Researcher: An arginine sits on a helix between two aspartates, each about a turn away, at this site on a putative arsenate reductase from Neisseria gonorrhoeae. The binder is an antibody Fv.

The target sequence: MSEIKIFHNPRCSKSRAAVSLLEERGIAAEAVKYLDTPPDLSELKDIFNKLGLESARGMMRVKDDLYKELGLDNPDLDNDALLRAIADHPALLERPIVLGKR

The starting design: VH: EVQLVQSGAEVKKPGASVKVSCKASGYTFIYYTMHWVRQAPGQGLEWIGYIRLYEDMKTYARKFQGRVTMTADTSTSTVYMELSSLRSEDTAVYYCARRSSIGNSGLAYWGQGTLVTVSS VL: DVQVTQSPSSLSASVGDRVTITCRSSQSLILSSNRNWLSWYLHKPGKAPQLLIYEASKRASGVPDRFSGSGSGTDFTLTISSLQPEDFATYYCQQDYAYPYTFGQGTKVEIK

The two are predicted to dock like this:
């Protein structure tokens, strides 16, 4: 049975709606625990690998003002630099993230 | 130029609290984290935690969970670190510190340090 | 927690000597682009720590060429090619890969 995990930002209405929907189905309680503790690089590496992404930008909110203000569109930034930026600025993390086999 | 200026030395009794300030200038305050590091006499450097100013989110080393609180006042570009239930082993110099740039390792900018002495 | 352990704890050296300090991490500090999340600092009493090396091998701004870092994964080295009078200090490695961000116990470099 695959486990569903959500990286939730409680200040974002889309994240709250996704968590609420999963809770109505009785499956989302564990997702809240991940969002109270922002991820470190070790955790972000795991997420990056499990999503199968070639670029860390695939897990980022690239249209947000924060992304632009930090200059993260610079093509010289490698995935490690981008993951560090997410660790230091969890608001950059594209949400919700669902980790599972489904 | 980046500058971090800390509040002055403090003498406290066991069981009290201390609140150390770190005023930042020379950069856009909310786009960087602020770390706190201490050194007790005769000991090495110890990371206390950091605050992400844009998100107002904190990560504390487990040793300090429940005793440390980090806050910020964006109108004055100042970060605060409050340590409660002070013990003699909390006597140390406390530093605020910041990374050089987004995406790099290490802490390039440091405050001058604040000596906190806890004595009966 | 990720532990970083320095060796030696102290050493005595003369001006002009080559000094080597090692740092070993309990876990690999490599992320997906081969960056190593390990830094080296110099610290003197009464002064703030000074960043010397970041990402294992990159020299921080204003740091003299005699300081170099090497290593990858779990084993790292700080080298001072020709020790100067101002280099007598305590040196620390630090990982910022996983919380809590831990420092090594320090290596004190003293005048022989």
């Amino acid at each position: 049975m695959s486990e569903i995990k959500i990286f939730h930002n409680p200040r974002c209405s889309k994240s709250r709606a996704a968590v609420s929907l999963l809770e109505e189905r009785g499956i989302a309680a564990e997702a809240v625990k991940y969002l109270d503790t922002p991820p470190d690089l070790s955790e972000l590496k795991d997420i990056f690998n499990k999503l199968g992404l070639e670029s860390a930008r695939g897990m980022m909110r690239v249209k947000d003002d924060l992304y632009k203000e930090l200059g993260l569109d610079n093509p010289d930034l490698d995935n490690d630099a981008l993951l560090r930026a997410i660790a230091d600025h969890p608001a950059l993390l594209e949400r919700p993230i669902v980790l599972g086999k489904r | 130029e980046v500058q971090l200026v800390q509040s002055g030395a403090e003498v406290k009794k066991p069981g009290a609290s201390v609140k150390v300030s770190c005023k930042a200038s020379g950069y856009t305050f909310i786009y960087y984290t602020m770390h706190w590091v201490r050194q007790a006499p005769g000991q090495g450097l110890e990371w206390i935690g950091y605050i992400r100013l844009y998100e107002d989110m904190k990560t504390y080393a487990r040793k300090f969970q429940g005793r440390v609180t980090m806050t910020a006042d964006t109108s004055t570009s100042t970060v605060y670190m409050e340590l409660s239930s002070l013990r003699s082993e909390d006597t140390a110099v406390y530093y605020c510190a910041r990374r050089s740039s987004i995406g790099n390792s290490g802490l390039a900018y440091w405050g001058q340090g604040t000596l906190v002495t806890v004595s009966s | 927690d990720v532990q970083v352990t320095q060796s030696p704890s102290s050493l005595s050296a003369s001006v002009g000597d080559r000094v080597t300090i090692t740092c070993r991490s309990s876990q690999s500090l490599i992320l997906s682009s081969n960056r190593n999340w390990l830094s080296w600092y110099l610290h003197k009493p009464g002064k703030a720590p000074q960043l010397l090396i970041y990402e294992a091998s990159k020299r921080a701004s204003g740091v003299p060429d005699r300081f170099s870092g090497s290593g990858s994964g779990t084993d790292f080295t700080l080298t001072i090619s020709s020790l100067q009078p101002e280099d007598f200090a305590t040196y620390y490695c630090q990982q910022d890969y996983a919380y809590p961000y831990t420092f090594g116990q320090g290596t004190k470099v003293e005048i022989k």

Modeller: The structures and the shifts in binding all come from computation, and none is a laboratory measurement. Numbering runs sequentially along each chain, without an antibody scheme. Binder residues carry VH or VL, and the rest are the target's, including that arginine, Arg84, and its neighbours Asp80 and Asp88.

Researcher: Would VL Trp37→His disrupt binding to the target?

Modeller: No, predicted binding looks undisturbed, and the start remains the current lead. In CDR-L1, the tryptophan rests against Leu41, Asp80 and Arg84. Histidine keeps the Leu41 contact and hydrogen-bonds to the other two, so polar bonds may make up for the smaller ring.

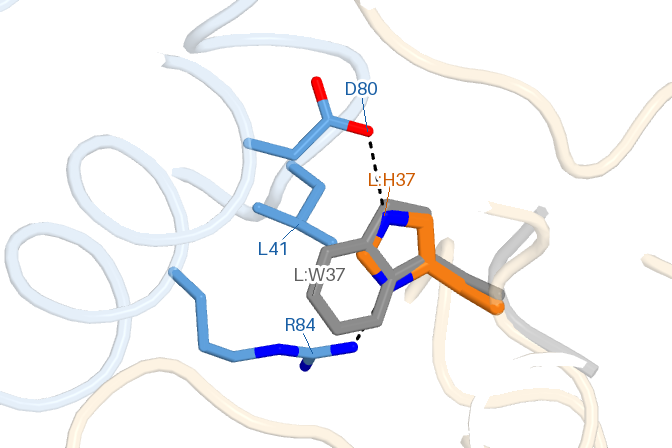
VL Trp37→His beside Leu41, Asp80 and Arg84, with the old side chain gray, the new one orange and target residues blue. In every panel, a dashed line is a polar contact in that particular model; the text counts only contacts that most of the models share.

Researcher: Is the VL Tyr101→Trp mutant a worse binder than the current lead?

Modeller: No, it is predicted to bind about the same, and it is not kept. The CDR-L3 tyrosine hydrogen-bonds to Arg84, which tryptophan only grazes. That bond seems dispensable here.

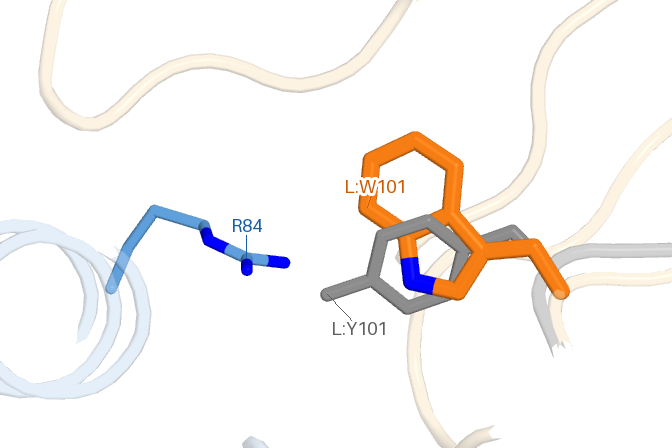
VL Tyr101→Trp with target Arg84.

Researcher: If we make VL Tyr97→Glu, do we lose affinity?

Modeller: Yes, predicted affinity falls sharply. This CDR-L3 tyrosine lies against Leu41 and Ser42, and its backbone hydrogen-bonds to theirs. The mutant cannot be placed reliably, so its contacts are unknown. A charged side chain is plausibly a poor substitute for a ring that covers a leucine.

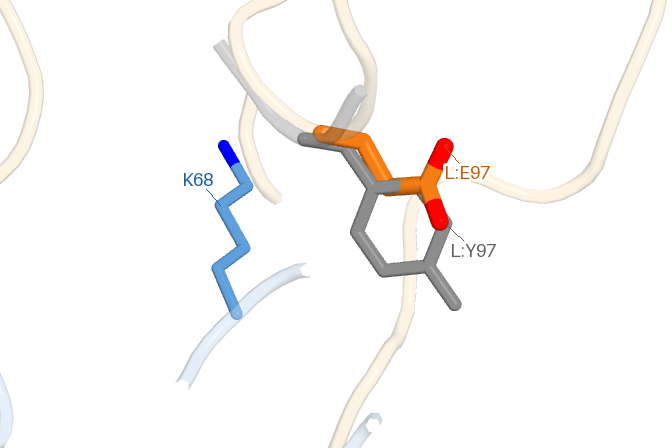
VL Tyr97→Glu with target Lys68, the old binder overlaid on the new pose.

Researcher: Would you expect VL Asp96→Gln to destabilise the complex?

Modeller: Yes, the modelled complex is likely destabilised. The aspartate, also in CDR-L3, holds Arg84 through a salt bridge and a backbone hydrogen bond. Neutral glutamine retains only the backbone bond, which suggests that the negative charge matters.

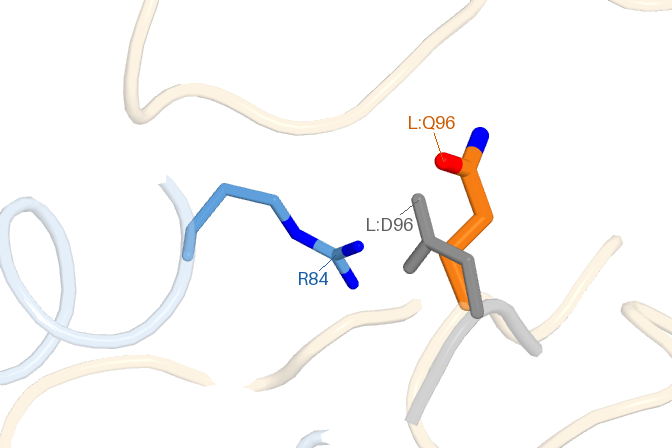
VL Asp96→Gln with target Arg84.

Researcher: Would VH Glu55→Asp + VL Asp96→Glu + VL Ala98→Ser + VL Tyr99→Ser disrupt binding?

Modeller: Yes, predicted binding is severely disrupted. In the current lead, VH Glu55 reaches from CDR-H2 to His89, Pro90 and Ala91, VL Asp96 pairs with Arg84, VL Ala98 brushes Asp40 and Ser42, and VL Tyr99 leans on Asp40. Both acids keep their charge but alter their reach, and the tyrosine ring goes. With no trustworthy pose, the blame cannot be divided.

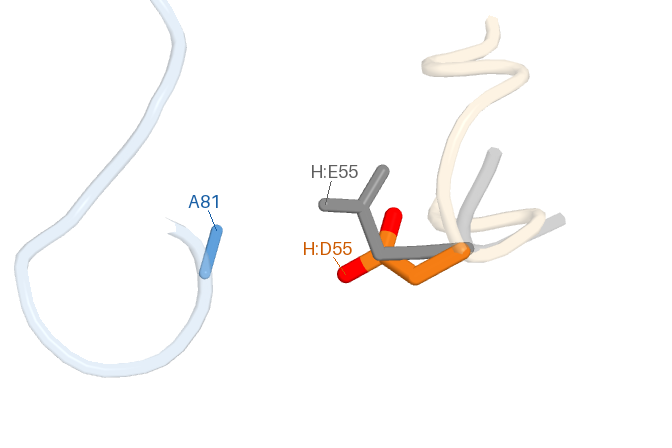
VH Glu55→Asp with target Ala81, the old binder overlaid on the new pose.

Researcher: Does VH Arg99→Asn make a worse binder than the current lead?

Modeller: No, it is predicted to bind better, and it becomes the current lead. The CDR-H3 arginine forms a salt bridge with Asp88 but also presses its positive charge against Arg84. Asparagine only skims Asp88. In these surroundings, relief from repulsion appears to outweigh the lost salt bridge.

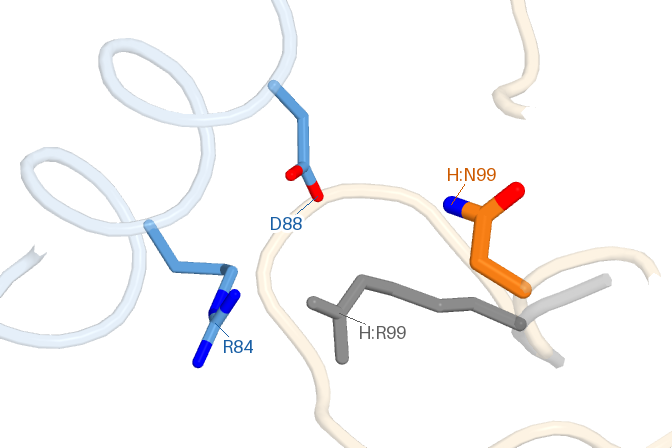
VH Arg99→Asn with target Arg84 and Asp88.

Researcher: If we make VH Tyr31→Gly + VH Arg52→Gln + VH Met57→Ile + VH Asn99→Arg, do we lose affinity?

Modeller: Yes, computed affinity drops steeply. Glycine in CDR-H1 keeps the backbone bond to His89 but gives up the tyrosine's contacts with Leu66, Glu69 and Leu70. VH Gln52 engages His89, whereas the arginine touches Pro38, Asp88 and Pro90 and bonds to the Ala87 backbone. VH Ile57 preserves methionine's contacts with Leu35, Pro38 and Pro90, while VH Arg99 restores both its salt bridge and the like-charge pairing. Several of these could contribute.

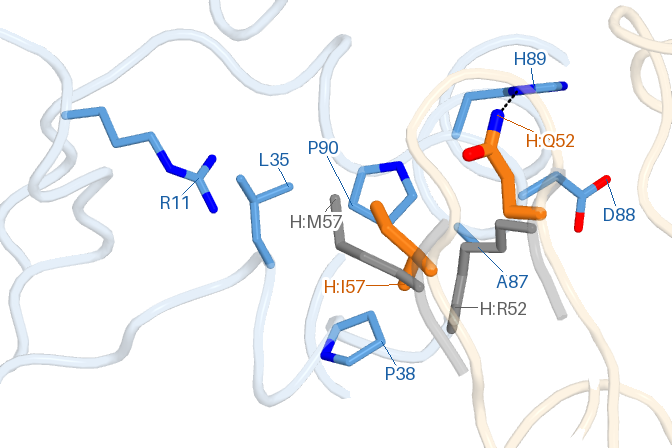
VH Met57→Ile + VH Arg52→Gln with target Arg11, Leu35, Pro38, Ala87, Asp88, His89 and Pro90.

Researcher: Would you expect VH Thr33→Phe + VH Met57→Ile + VL Trp37→Tyr + VL Tyr97→Leu to destabilise the complex?

Modeller: Yes, it is predicted to be far less stable. Phenylalanine might crowd Asp88, where the small threonine fits, and leucine may not replace the ring over Leu41 and Ser42. The other changes alter side chains facing Pro38 and Arg84. No dependable pose emerges, so the cause stays open.

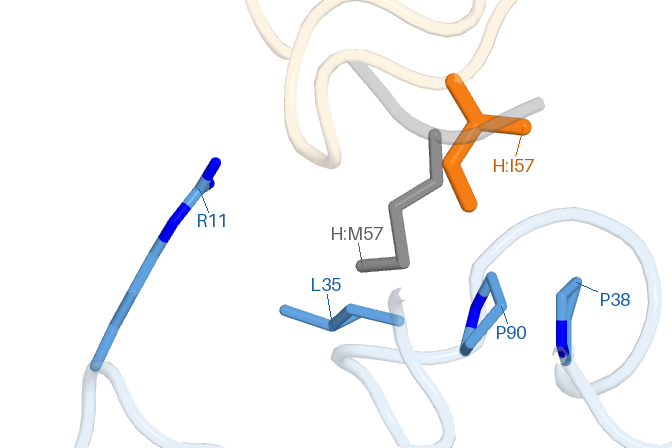
VH Met57→Ile with target Arg11, Leu35, Pro38 and Pro90.

Researcher: Would VL Trp37→Glu disrupt binding?

Modeller: No, modelled binding looks much the same, so the current lead stands. Glutamate still touches Leu41, and it trades the ring's packing against Asp80 and Arg84 for a salt bridge to Arg84. As with histidine, a polar partner seems able to stand in for bulk.

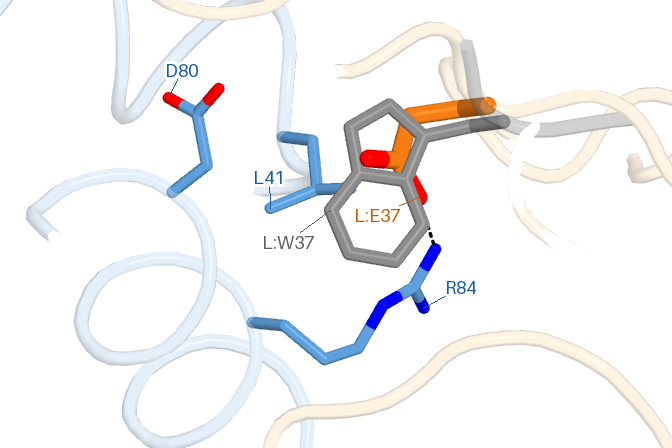
VL Trp37→Glu with target Leu41, Asp80 and Arg84.

Researcher: Is the binder worse than the current lead after VH Tyr54→Pro + VH Asn99→Lys + VH Gly103→Gln + VL Asp96→Tyr?

Modeller: Yes, it is expected to bind far worse. The changes remove the VH Tyr54 ring that meets Leu66 and the VL Asp96 charge that pairs with Arg84. They also enlarge two CDR-H3 residues that lightly touch the Arg84 helix. Losing the acid probably contributes, judging by the VL Gln96 mutant, but the pose is too uncertain to tell.

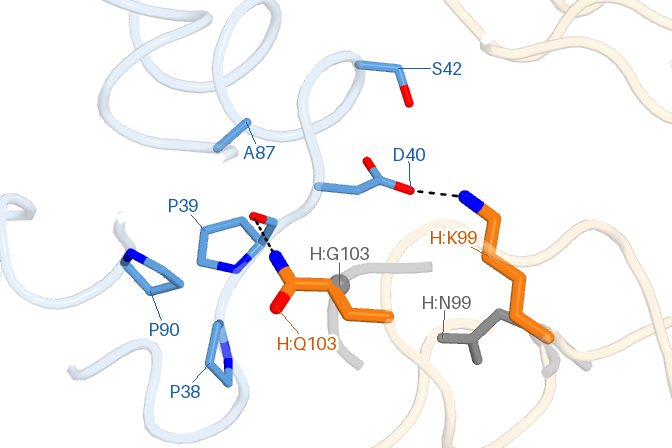
VH Gly103→Gln + VH Asn99→Lys with target Pro38, Pro39, Asp40, Ser42, Ala87 and Pro90, the old binder overlaid on the new pose.

Researcher: If we make VH Asn104→Ala, do we lose affinity?

Modeller: No, we gain a little predicted affinity, and the alanine joins VH Asn99 in the current lead. Old and new side chains alike make only glancing contact with Arg84 from CDR-H3, so the contacts do not explain the gain.

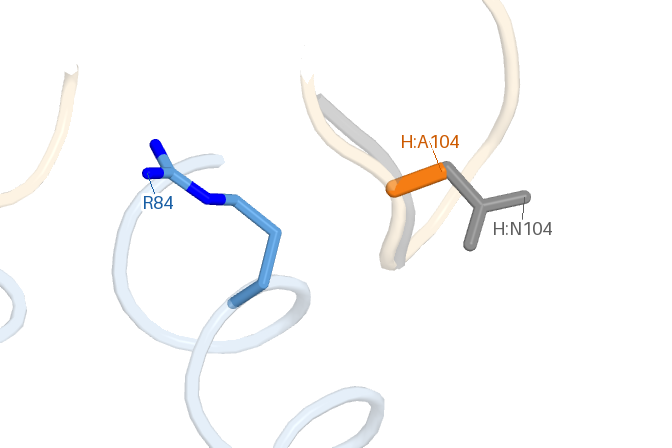
VH Asn104→Ala with target Arg84.

Researcher: Would you expect VH Ile102→Met to destabilise the complex?

Modeller: Yes, the computed complex is likely less stable. This CDR-H3 isoleucine sits against Leu70, and methionine also reaches Leu72, Ala85 and His89. However, VH Tyr31 loses its hydrogen bond to Glu69, and VL Tyr97 loses its backbone bonds to Leu41 and Ser42. The longer side chain may gain local contact by nudging the rest of the interface out of place.

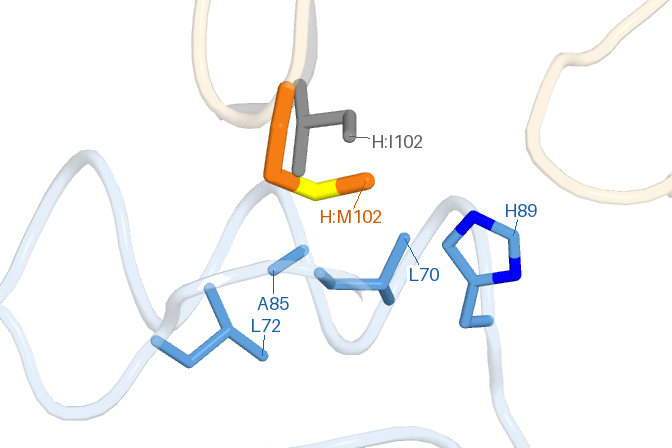
VH Ile102→Met with target Leu70, Leu72, Ala85 and His89.

Researcher: Would VH Asn99→Arg + VH Gly103→Val + VL Ile30→Leu + VL Trp37→Glu disrupt binding?

Modeller: No, it enhances predicted binding, and all four changes enter the current lead. Valine settles against Leu77 and Ala81, where glycine offers almost no contact. VL Leu30 keeps the CDR-L1 backbone bond to Lys45. VH Arg99 regains its Asp88 salt bridge and again lies near Arg84, but Arg84 now has a salt bridge to VL Glu37 and a hydrogen bond to VH Ser105. The acid may offset the repulsion between the arginines, though no single change can be credited.

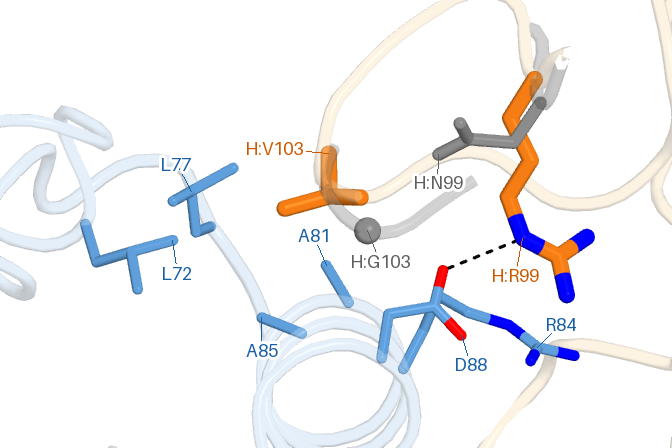
VH Gly103→Val + VH Asn99→Arg with target Leu72, Leu77, Ala81, Arg84, Ala85 and Asp88.

Researcher: Does VH Arg52→Asp + VH Ile102→Asp + VL Glu37→Trp + VL Tyr99→Glu make a worse binder than the current lead?

Modeller: Yes, it is predicted to bind much worse. Acids replace residues facing Asp88, Leu70 and Asp40, and the VL Glu37 partner for Arg84 disappears. Repulsion from the target's aspartates and lost nonpolar contact are plausible causes, but there is no reliable pose to check them against.

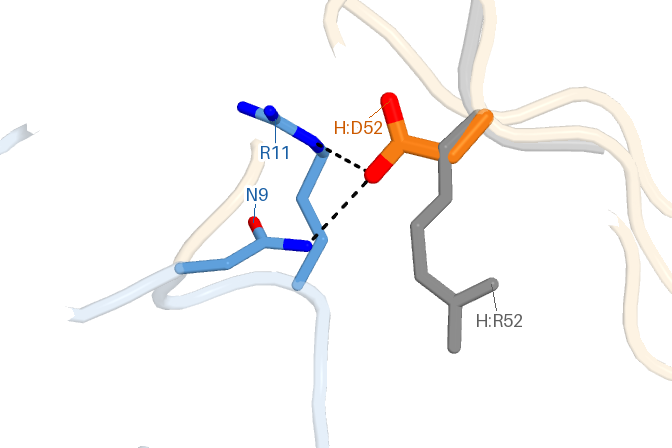
VH Arg52→Asp with target Asn9 and Arg11, the old binder overlaid on the new pose.

Researcher: Which design ranks highest overall?

Modeller: The current lead, which is predicted to bind far better than the start. It differs by VH Gly103→Val + VH Asn104→Ala + VL Ile30→Leu + VL Trp37→Glu, with VH position 99 back at arginine.

Its sequence: VH: EVQLVQSGAEVKKPGASVKVSCKASGYTFIYYTMHWVRQAPGQGLEWIGYIRLYEDMKTYARKFQGRVTMTADTSTSTVYMELSSLRSEDTAVYYCARRSSIVASGLAYWGQGTLVTVSS VL: DVQVTQSPSSLSASVGDRVTITCRSSQSLLLSSNRNELSWYLHKPGKAPQLLIYEASKRASGVPDRFSGSGSGTDFTLTISSLQPEDFATYYCQQDYAYPYTFGQGTKVEIK

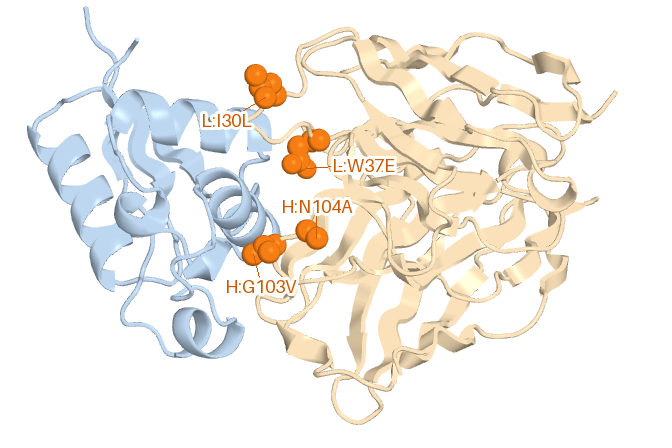
The whole final complex, with the target pale blue, the binder pale orange and side chains that differ from the start as orange spheres.

Researcher: What does this target want from a binder?

Modeller: The predictions favor negative charge around Arg84, most clearly from VL Asp96. VL position 37 accepts tryptophan, histidine or glutamate. With tryptophan there, asparagine beats arginine at VH position 99, while the best design combines VH Arg99 with VL Glu37.

Around that centre, they favor the VL Tyr97 ring over Leu41 and Ser42, and compact nonpolar side chains in CDR-H3: VH Ile102, VH Val103 and, slightly, VH Ala104. The best design also keeps VH Tyr31 against Leu66 and Leu70, VH Arg52 and VH Glu55 along Ala87 to Ala91, and VL Ser32 and VL Ser33 bonded to Asp80, though no mutant isolates their contributions.

The predictions argue against neutralising VL Asp96, putting glutamate at VL position 97 or lengthening VH Ile102 to methionine. Less certainly, they also argue against new acids facing Asp40 or Asp88.